An aspartate set among histidines and aromatic rings marked the binding site on adenosylmethionine decarboxylase from a Desulfurococcaceae archaeon. It lay on a face of β-strands bordered by charged loops, which a 66-residue minibinder engaged with two helices. All structures and binding changes described here were computed, and none was measured.

Target sequence: MGEDRVVGKHVFGELYGISDTQPDKLRELLLRAAEVANMHVVDSMVYDRGTVYGAVVLVEESHLAIHVFRGFSYALLDIYTCGDKSTPEEAYEYVVRELKPARYTRSYVDRSSA

Starting binder sequence: PPSLKAYVPEVELELILELLERLLRNGGSLEEVEFYLENLYRMFEEYGVSPPEPDPRFRRFIEEKQ

Co-folded model of the target and the binder:
Amino acid sequence: MGEDRVVGKHVFGELYGISDTQPDKLRELLLRAAEVANMHVVDSMVYDRGTVYGAVVLVEESHLAIHVFRGFSYALLDIYTCGDKSTPEEAYEYVVRELKPARYTRSYVDRSSA
Amino acid sequence: PPSLKAYVPEVELELILELLERLLRNGGSLEEVEFYLENLYRMFEEYGVSPPEPDPRFRRFIEEKQ
Repeated sequence: MGEDRVVGKHVFGELYGISDTQPDKLRELLLRAAEVANMHVVDSMVYDRGTVYGAVVLVEESHLAIHVFRGFSYALLDIYTCGDKSTPEEAYEYVVRELKPARYTRSYVDRSSA
Repeated sequence: PPSLKAYVPEVELELILELLERLLRNGGSLEEVEFYLENLYRMFEEYGVSPPEPDPRFRRFIEEKQ
């Protein structure tokens, strides 16, 4: 990371038609998603604010997060990486396969200087 | 729902700041923290939401660099 060029890959989207679950299970899910995508986990935590709950996993130089809206069958999934070797799309699709939404969106943004 | 999306960047920032404070206590560098914060604030731009004012938990580190 000593170069001027920043490599940032952001895969994000919405998951529809999912069931409510427990925040700790979401954290475990994101930890496995990070492993699938060759991301190195630094730390993690969960939260529950009643209407919205979820987990965040800190990986080297970025993070993964999921936010589930209780009772709305709806989640936002956010995967941001700075490594050129990581594959955030693989982590995204792993989460989709595990949560089995009725439908989902996926957007990709490459924030590299190129 | 669109209004729910605006809530997400604020929650993510709050949680990441807690993790970054933990990183510093465990021997992480200020350079690492600044890098995470830069990436996180770019997320606000992607969501079309104005970033909040800098978190006071990290204000002392800014002052120490001056």

Each candidate carried substitutions in the parent sequence, meaning the best binder up to that point, and was compared with it. Substitutions were carried forward only where stated.

The modeled complex suggested that E14R with L19F greatly loosened binding. In the parent's first helix, Glu14 formed a salt bridge with target Arg49, and Leu19 lay against target Asp43, Ser44, Met45 and Leu58. The candidate could not be placed reliably, so charge repulsion and crowding by the larger ring remained conjectures.

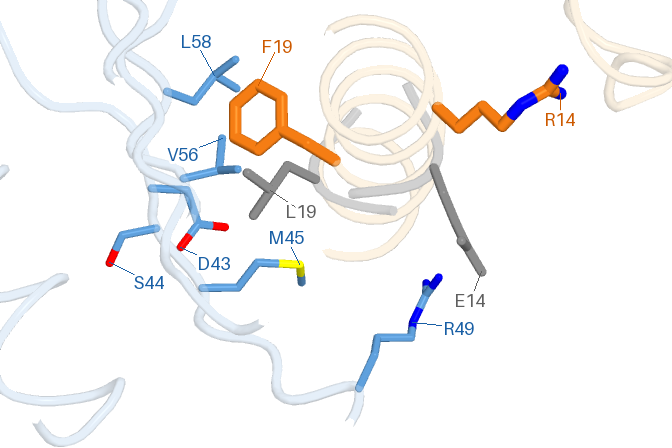
E14R and L19F overlaid on the parent's pose near target Arg49, Met45 and Leu58, with old side chains gray, new ones orange and target residues blue. Only one of the repeated predictions is pictured each time, with dashes for its possible hydrogen bonds; the description keeps to bonds found in a majority of the models.

The L19V, F35S candidate was predicted to form a looser complex than the parent sequence. Binder Val19 still reached target Met45 and Leu58 but not Asp43 or Ser44, while Ser35, in the second helix, kept target Glu61 and lost Cys82. Either smaller side chain may have buried too little surface.

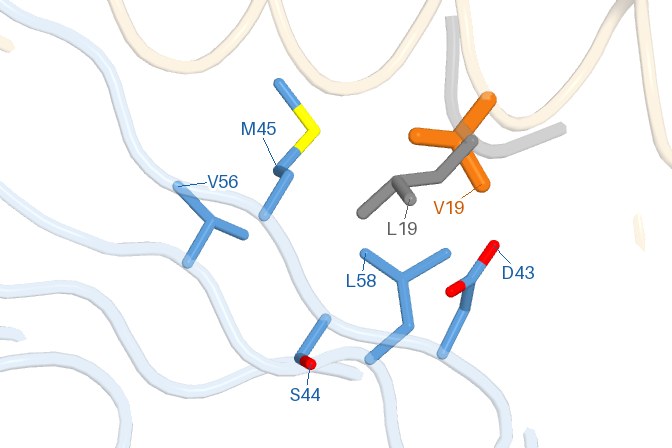
L19V beside target Asp43, Ser44, Met45 and Leu58.

Computationally, the binder carrying E46N bound more favorably, and it became the parent sequence. This second-helix position kept its hydrogen bond to target His10, gave up a salt bridge with Arg111 and met Val109. Binder Asn39 also gained a hydrogen bond to target Ser62. A shorter side chain may have let the helix settle better against the sheet.

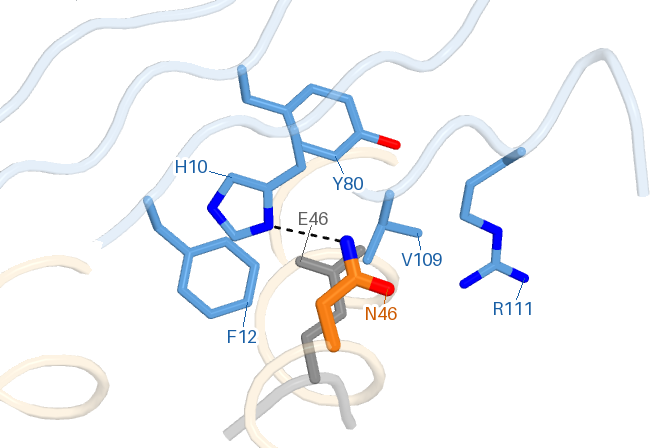
E46N among target His10, Val109 and Arg111.

When V8A and N46D were assessed together, predicted binding was stronger, and both were carried forward. Binder Ala8 stayed against target His67 and Leu76 but lost Phe69. Binder Asp46 retained target His10 and Val109, added Phe12 and restored the Arg111 salt bridge. Aspartate plausibly combined short reach with a complementary charge, although neither substitution was tested alone.

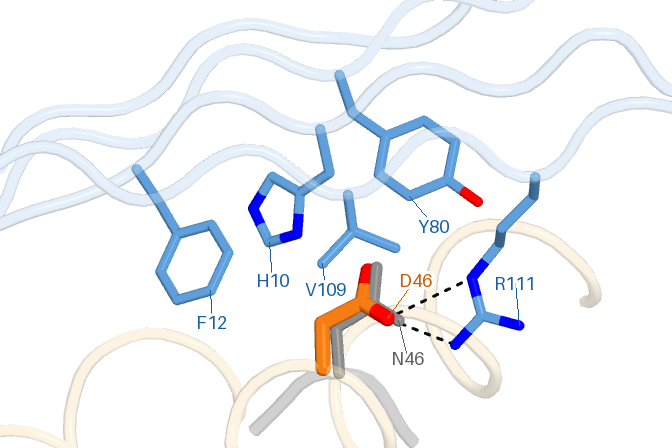
N46D with target His10, Phe12, Val109 and Arg111.

The Y47W substitution compromised predicted affinity. In the binder's second helix, Tyr47 had touched target His10 and Phe12 and hydrogen-bonded to Asp78, the aspartate amid the histidines. Tryptophan remained against Phe12 and Asp78 but lost the hydrogen bond and the His10 contact, apparently without adequate compensation in this parent.

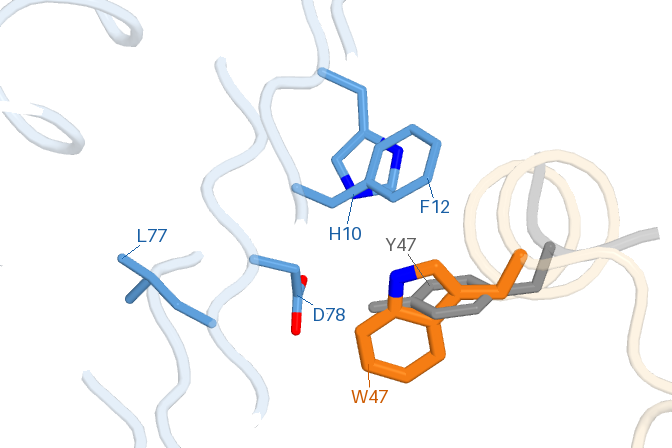
Y47W near target His10, Phe12 and Asp78.

Modeling indicated that A8M with R42K loosened binding. Binder Met8 extended to target Asp78, placing a nonpolar group by a carboxylate. In the second helix, Lys42 touched target Tyr80 and Arg111 but lacked the backbone hydrogen bond that Arg42 had made to Arg111. Either change could have been responsible.

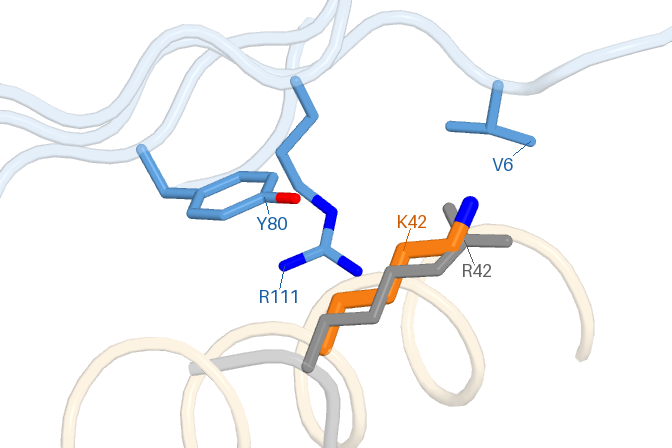
R42K beside target Val6, Tyr80 and Arg111.

The complex with the K5M, R22D candidate was computed to be less tight than the parent's. Binder Met5 kept the lysine's contact with target Glu14 and added Phe12. Further along the first helix, Asp22 lost the arginine's salt bridge to target Asp43 and found no stable partner. Reversing the charge opposite an acid was a likely, though not isolated, cause.

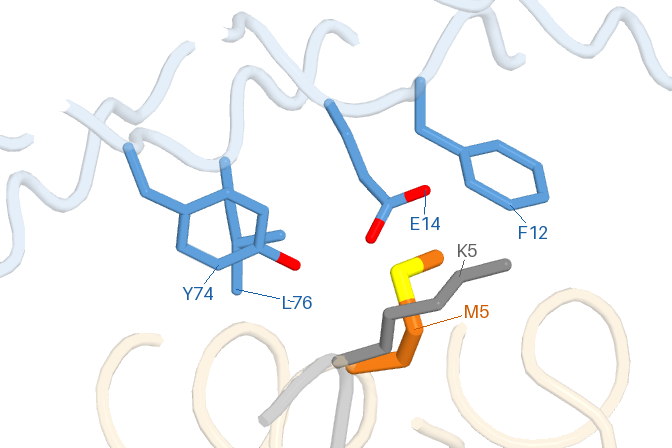
K5M near target Phe12, Glu14 and Leu76.

In the calculations, the binder carrying E32W bound less favorably than the parent sequence. Glu32, in the binder's second helix, had no persistent target contact, whereas tryptophan rested against target Glu60. An acidic loop residue probably offered little to a large hydrophobic ring.

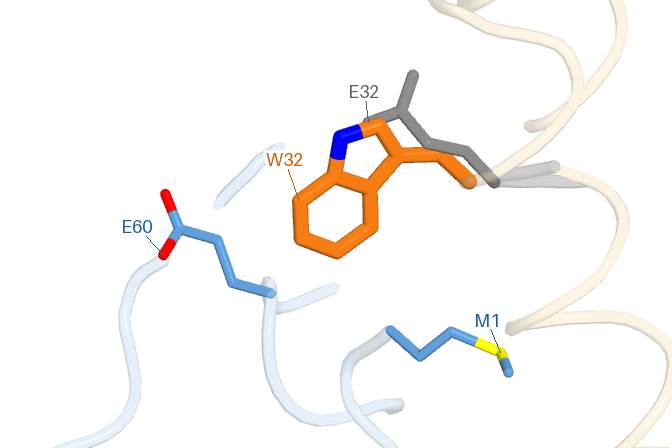
E32W with target Met1 and Glu60.

Assessed for target binding, the V11I, E32I candidate was predicted to be far weaker. Binder Ile11 touched target Tyr47 and His67 just as valine had, and Ile32 stayed off the interface. Elsewhere, binder Asn39 lost its hydrogen bond to target Ser62, and binder Met43 parted from target His10. Contacts at the substituted positions did not explain so large a decline.

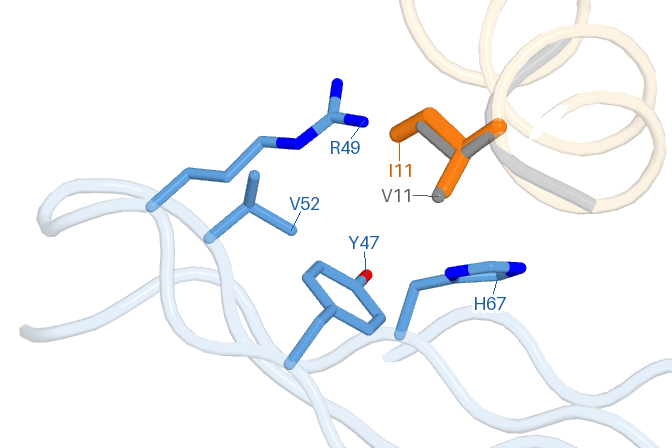
V11I among target Tyr47, Val52 and His67.

The R22Q substitution lowered the expected affinity. Binder Gln22 only grazed target Asp43, where arginine had formed a salt bridge, and the bond from binder Asn39 to target Ser62 was again lost. A neutral polar group thus seemed unable to stand in for the positive charge.

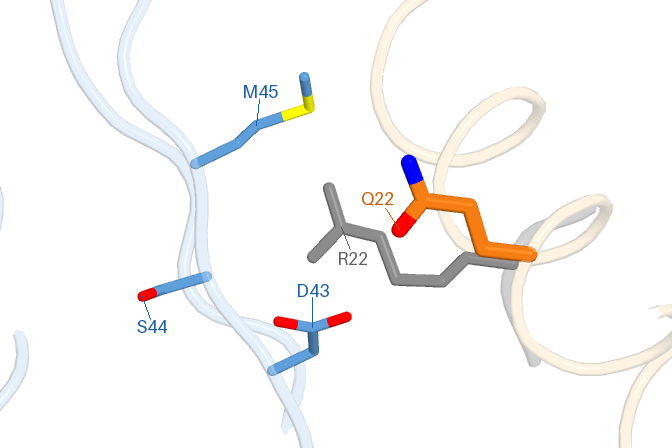
R22Q beside target Asp43, Ser44 and Met45.

The modeled complex suggested that L20F with Y47H loosened binding substantially. Binder Phe20 lost the leucine's marginal contact with target Leu58. Binder His47 still hydrogen-bonded to target Asp78 and touched Phe12, but no longer lay snugly against His10 or Asp78. The smaller ring may have filled the site poorly, or the phenylalanine may have disturbed the binder's own packing.

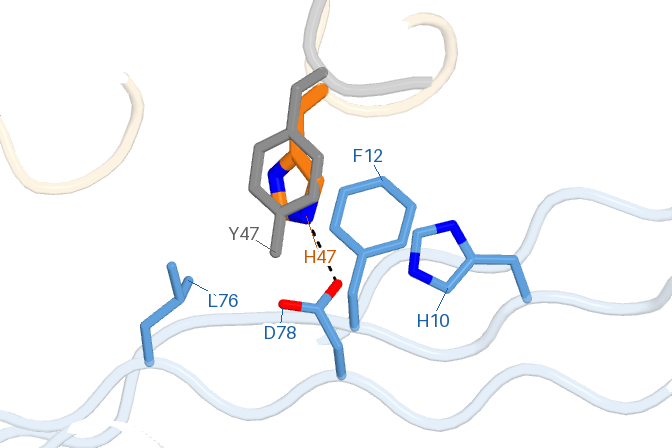
Y47H near target His10, Phe12 and Asp78.

The Y36N complex was predicted to be less tight than that of the parent sequence. Binder Tyr36 had reached from the second helix to target Leu58 and Ser62 and hydrogen-bonded to the Val59 backbone. Asparagine bonded to the Ser62 backbone instead, which apparently did not make up for the ring's reach and nonpolar surface.

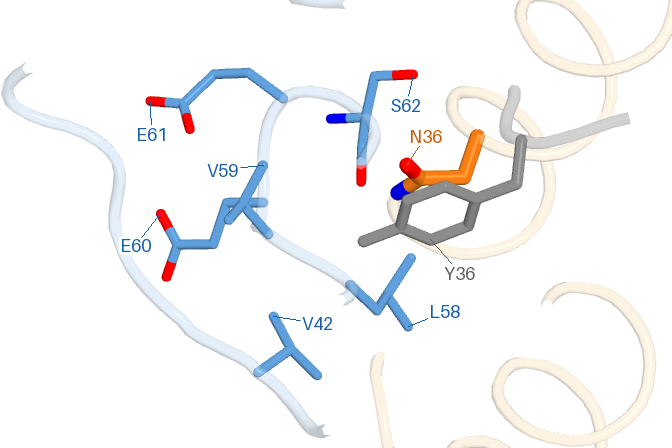
Y36N along target Leu58, Val59 and Ser62.

Computationally, the binder carrying V11I and E12S bound more favorably, and it became the parent sequence. Binder Ile11 added a contact with target Val52. Binder Glu12 had hydrogen-bonded to target His63 and His67 but sat close to the like-charged Asp78. Serine kept the His67 bond without that charge, and the backbone of binder Ala8 also bonded to target His67. Relief of repulsion was a plausible explanation, since V11I had earlier appeared in a much weaker candidate, but the two contributions were not separated.

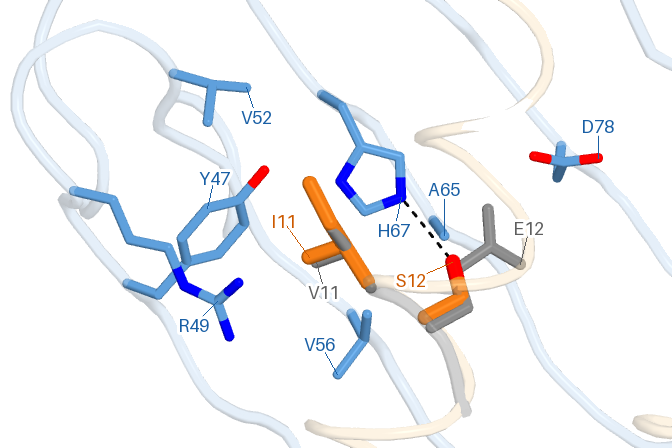
V11I and E12S with target Tyr47, Val52, His67 and Asp78.

When L4P and R42H were evaluated together, predicted binding was weaker. Binder Pro4 preserved contacts with target Phe69 and Tyr74, and His42 kept the backbone hydrogen bond to target Arg111 while adding Tyr80. These contacts gave no clear cause. Proline may have perturbed the first helix, as binder Pro1 and Ile11 lost target Tyr74 and Val52, respectively.

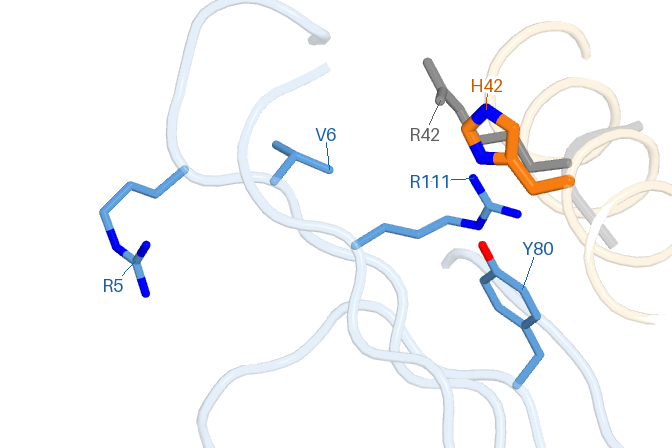
R42H beside target Val6, Tyr80 and Arg111.

The M43S substitution severely compromised modeled affinity. Binder Met43 had projected from the second helix into the space among target His10, His63 and Tyr80, whereas serine only brushed His10 and Tyr80. Methionine's flexible, polarizable side chain suits aromatic surroundings, and shortening it probably left a cavity.

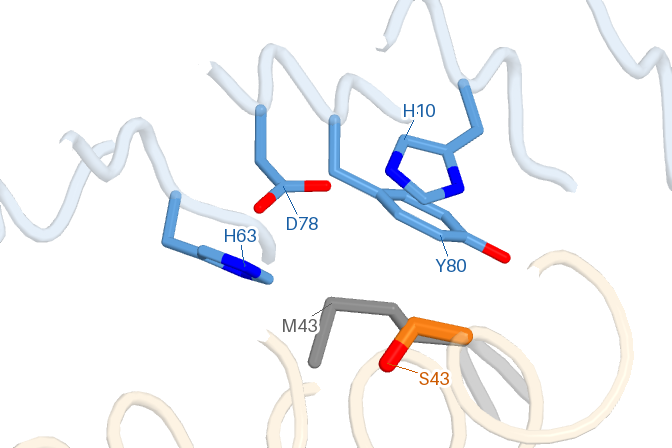
M43S among target His10, His63 and Tyr80.

Modeling suggested that R25K with E38R left binding about the same, and the parent sequence was retained. Neither residue at binder position 25 engaged the target consistently, and Arg38 only skimmed target Val6, against which glutamate had rested. Both positions appeared peripheral.

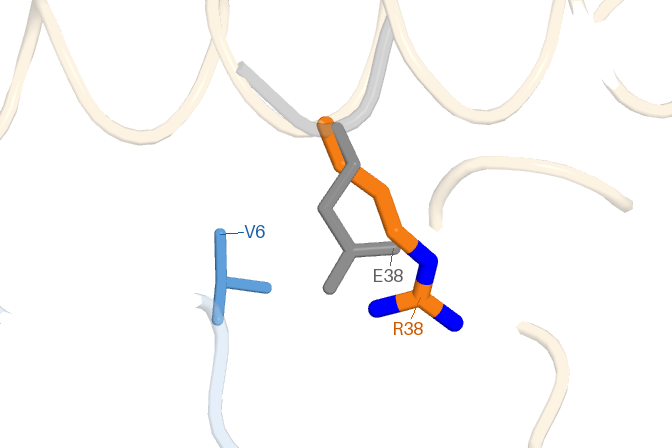
E38R next to target Val6.

The complex with the P2N, Y47M candidate was computed to be far less tight. Binder position 2 had no lasting target contact before or after. Binder Met47 still touched target His10 and Phe12 but lost Asp78 altogether, including the hydrogen bond. That loss was the more visible explanation, although an effect of replacing proline at the start of the first helix could not be excluded.

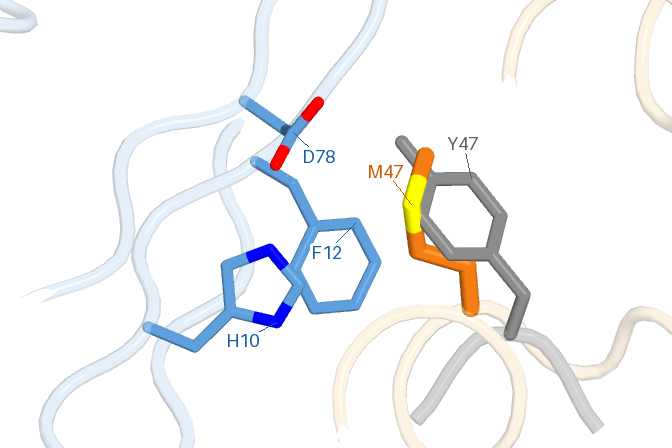
Y47M near target His10, Phe12 and Asp78.

Computationally, Y47W, now made in the parent containing Ile11 and Ser12, bound comparably to that parent and was not retained. Binder Trp47 again lacked the contact with target His10 and the hydrogen bond to Asp78, but this time it reached Gly13 and Leu76 as well as Phe12 and Asp78. The broader contact may have offset those losses, suggesting that the cost of tryptophan depended on the surrounding sequence.

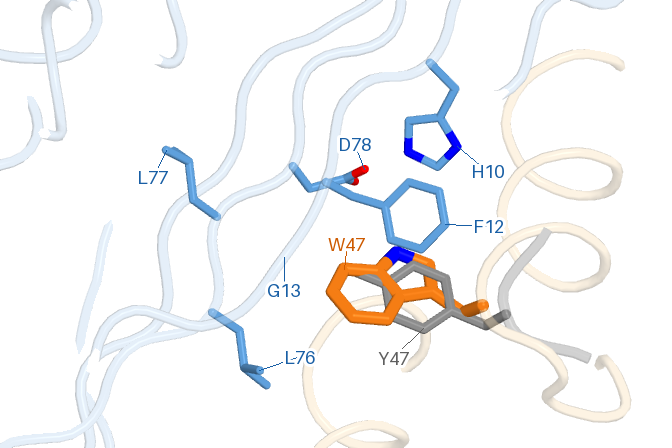
Y47W with target Phe12, Gly13, Leu76 and Asp78.

The best design overall was the V11I, E12S candidate, which differed from the start by V8A, V11I, E12S and E46D. It was predicted to bind far better than the starting binder, and its interface was modeled with confidence.

Final binder sequence: PPSLKAYAPEISLELILELLERLLRNGGSLEEVEFYLENLYRMFEDYGVSPPEPDPRFRRFIEEKQ

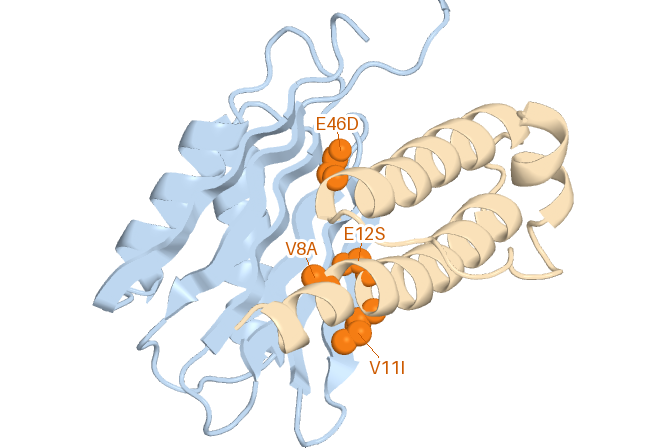
The whole final complex, with the target pale blue, the binder pale orange and the side chains that differ from the start shown as orange spheres.

Taken together, the predictions favored a binder that covered the sheet with nonpolar and aromatic groups while complementing the charges around it. In the binder's second helix, single substitutions supported a long hydrophobic side chain at position 43 and tyrosine at 36. Tyrosine at 47, which combined ring contacts with a hydrogen bond to target Asp78, was at best matched by tryptophan. Position 46 favored a short polar residue bonded to target His10, with aspartate also pairing with Arg111.

In the binder's first helix, the predictions favored arginine at 22, opposite target Asp43. Paired substitutions pointed less directly to alanine at 8, isoleucine at 11, a small neutral hydrogen-bonding residue at 12, glutamate at 14 facing target Arg49, and leucine at 19. They argued against shrinking binder positions 36 or 43, removing the positive charge at 22, placing a bulky hydrophobic residue at 32 and, more tentatively, bringing a carboxylate close to target Asp78.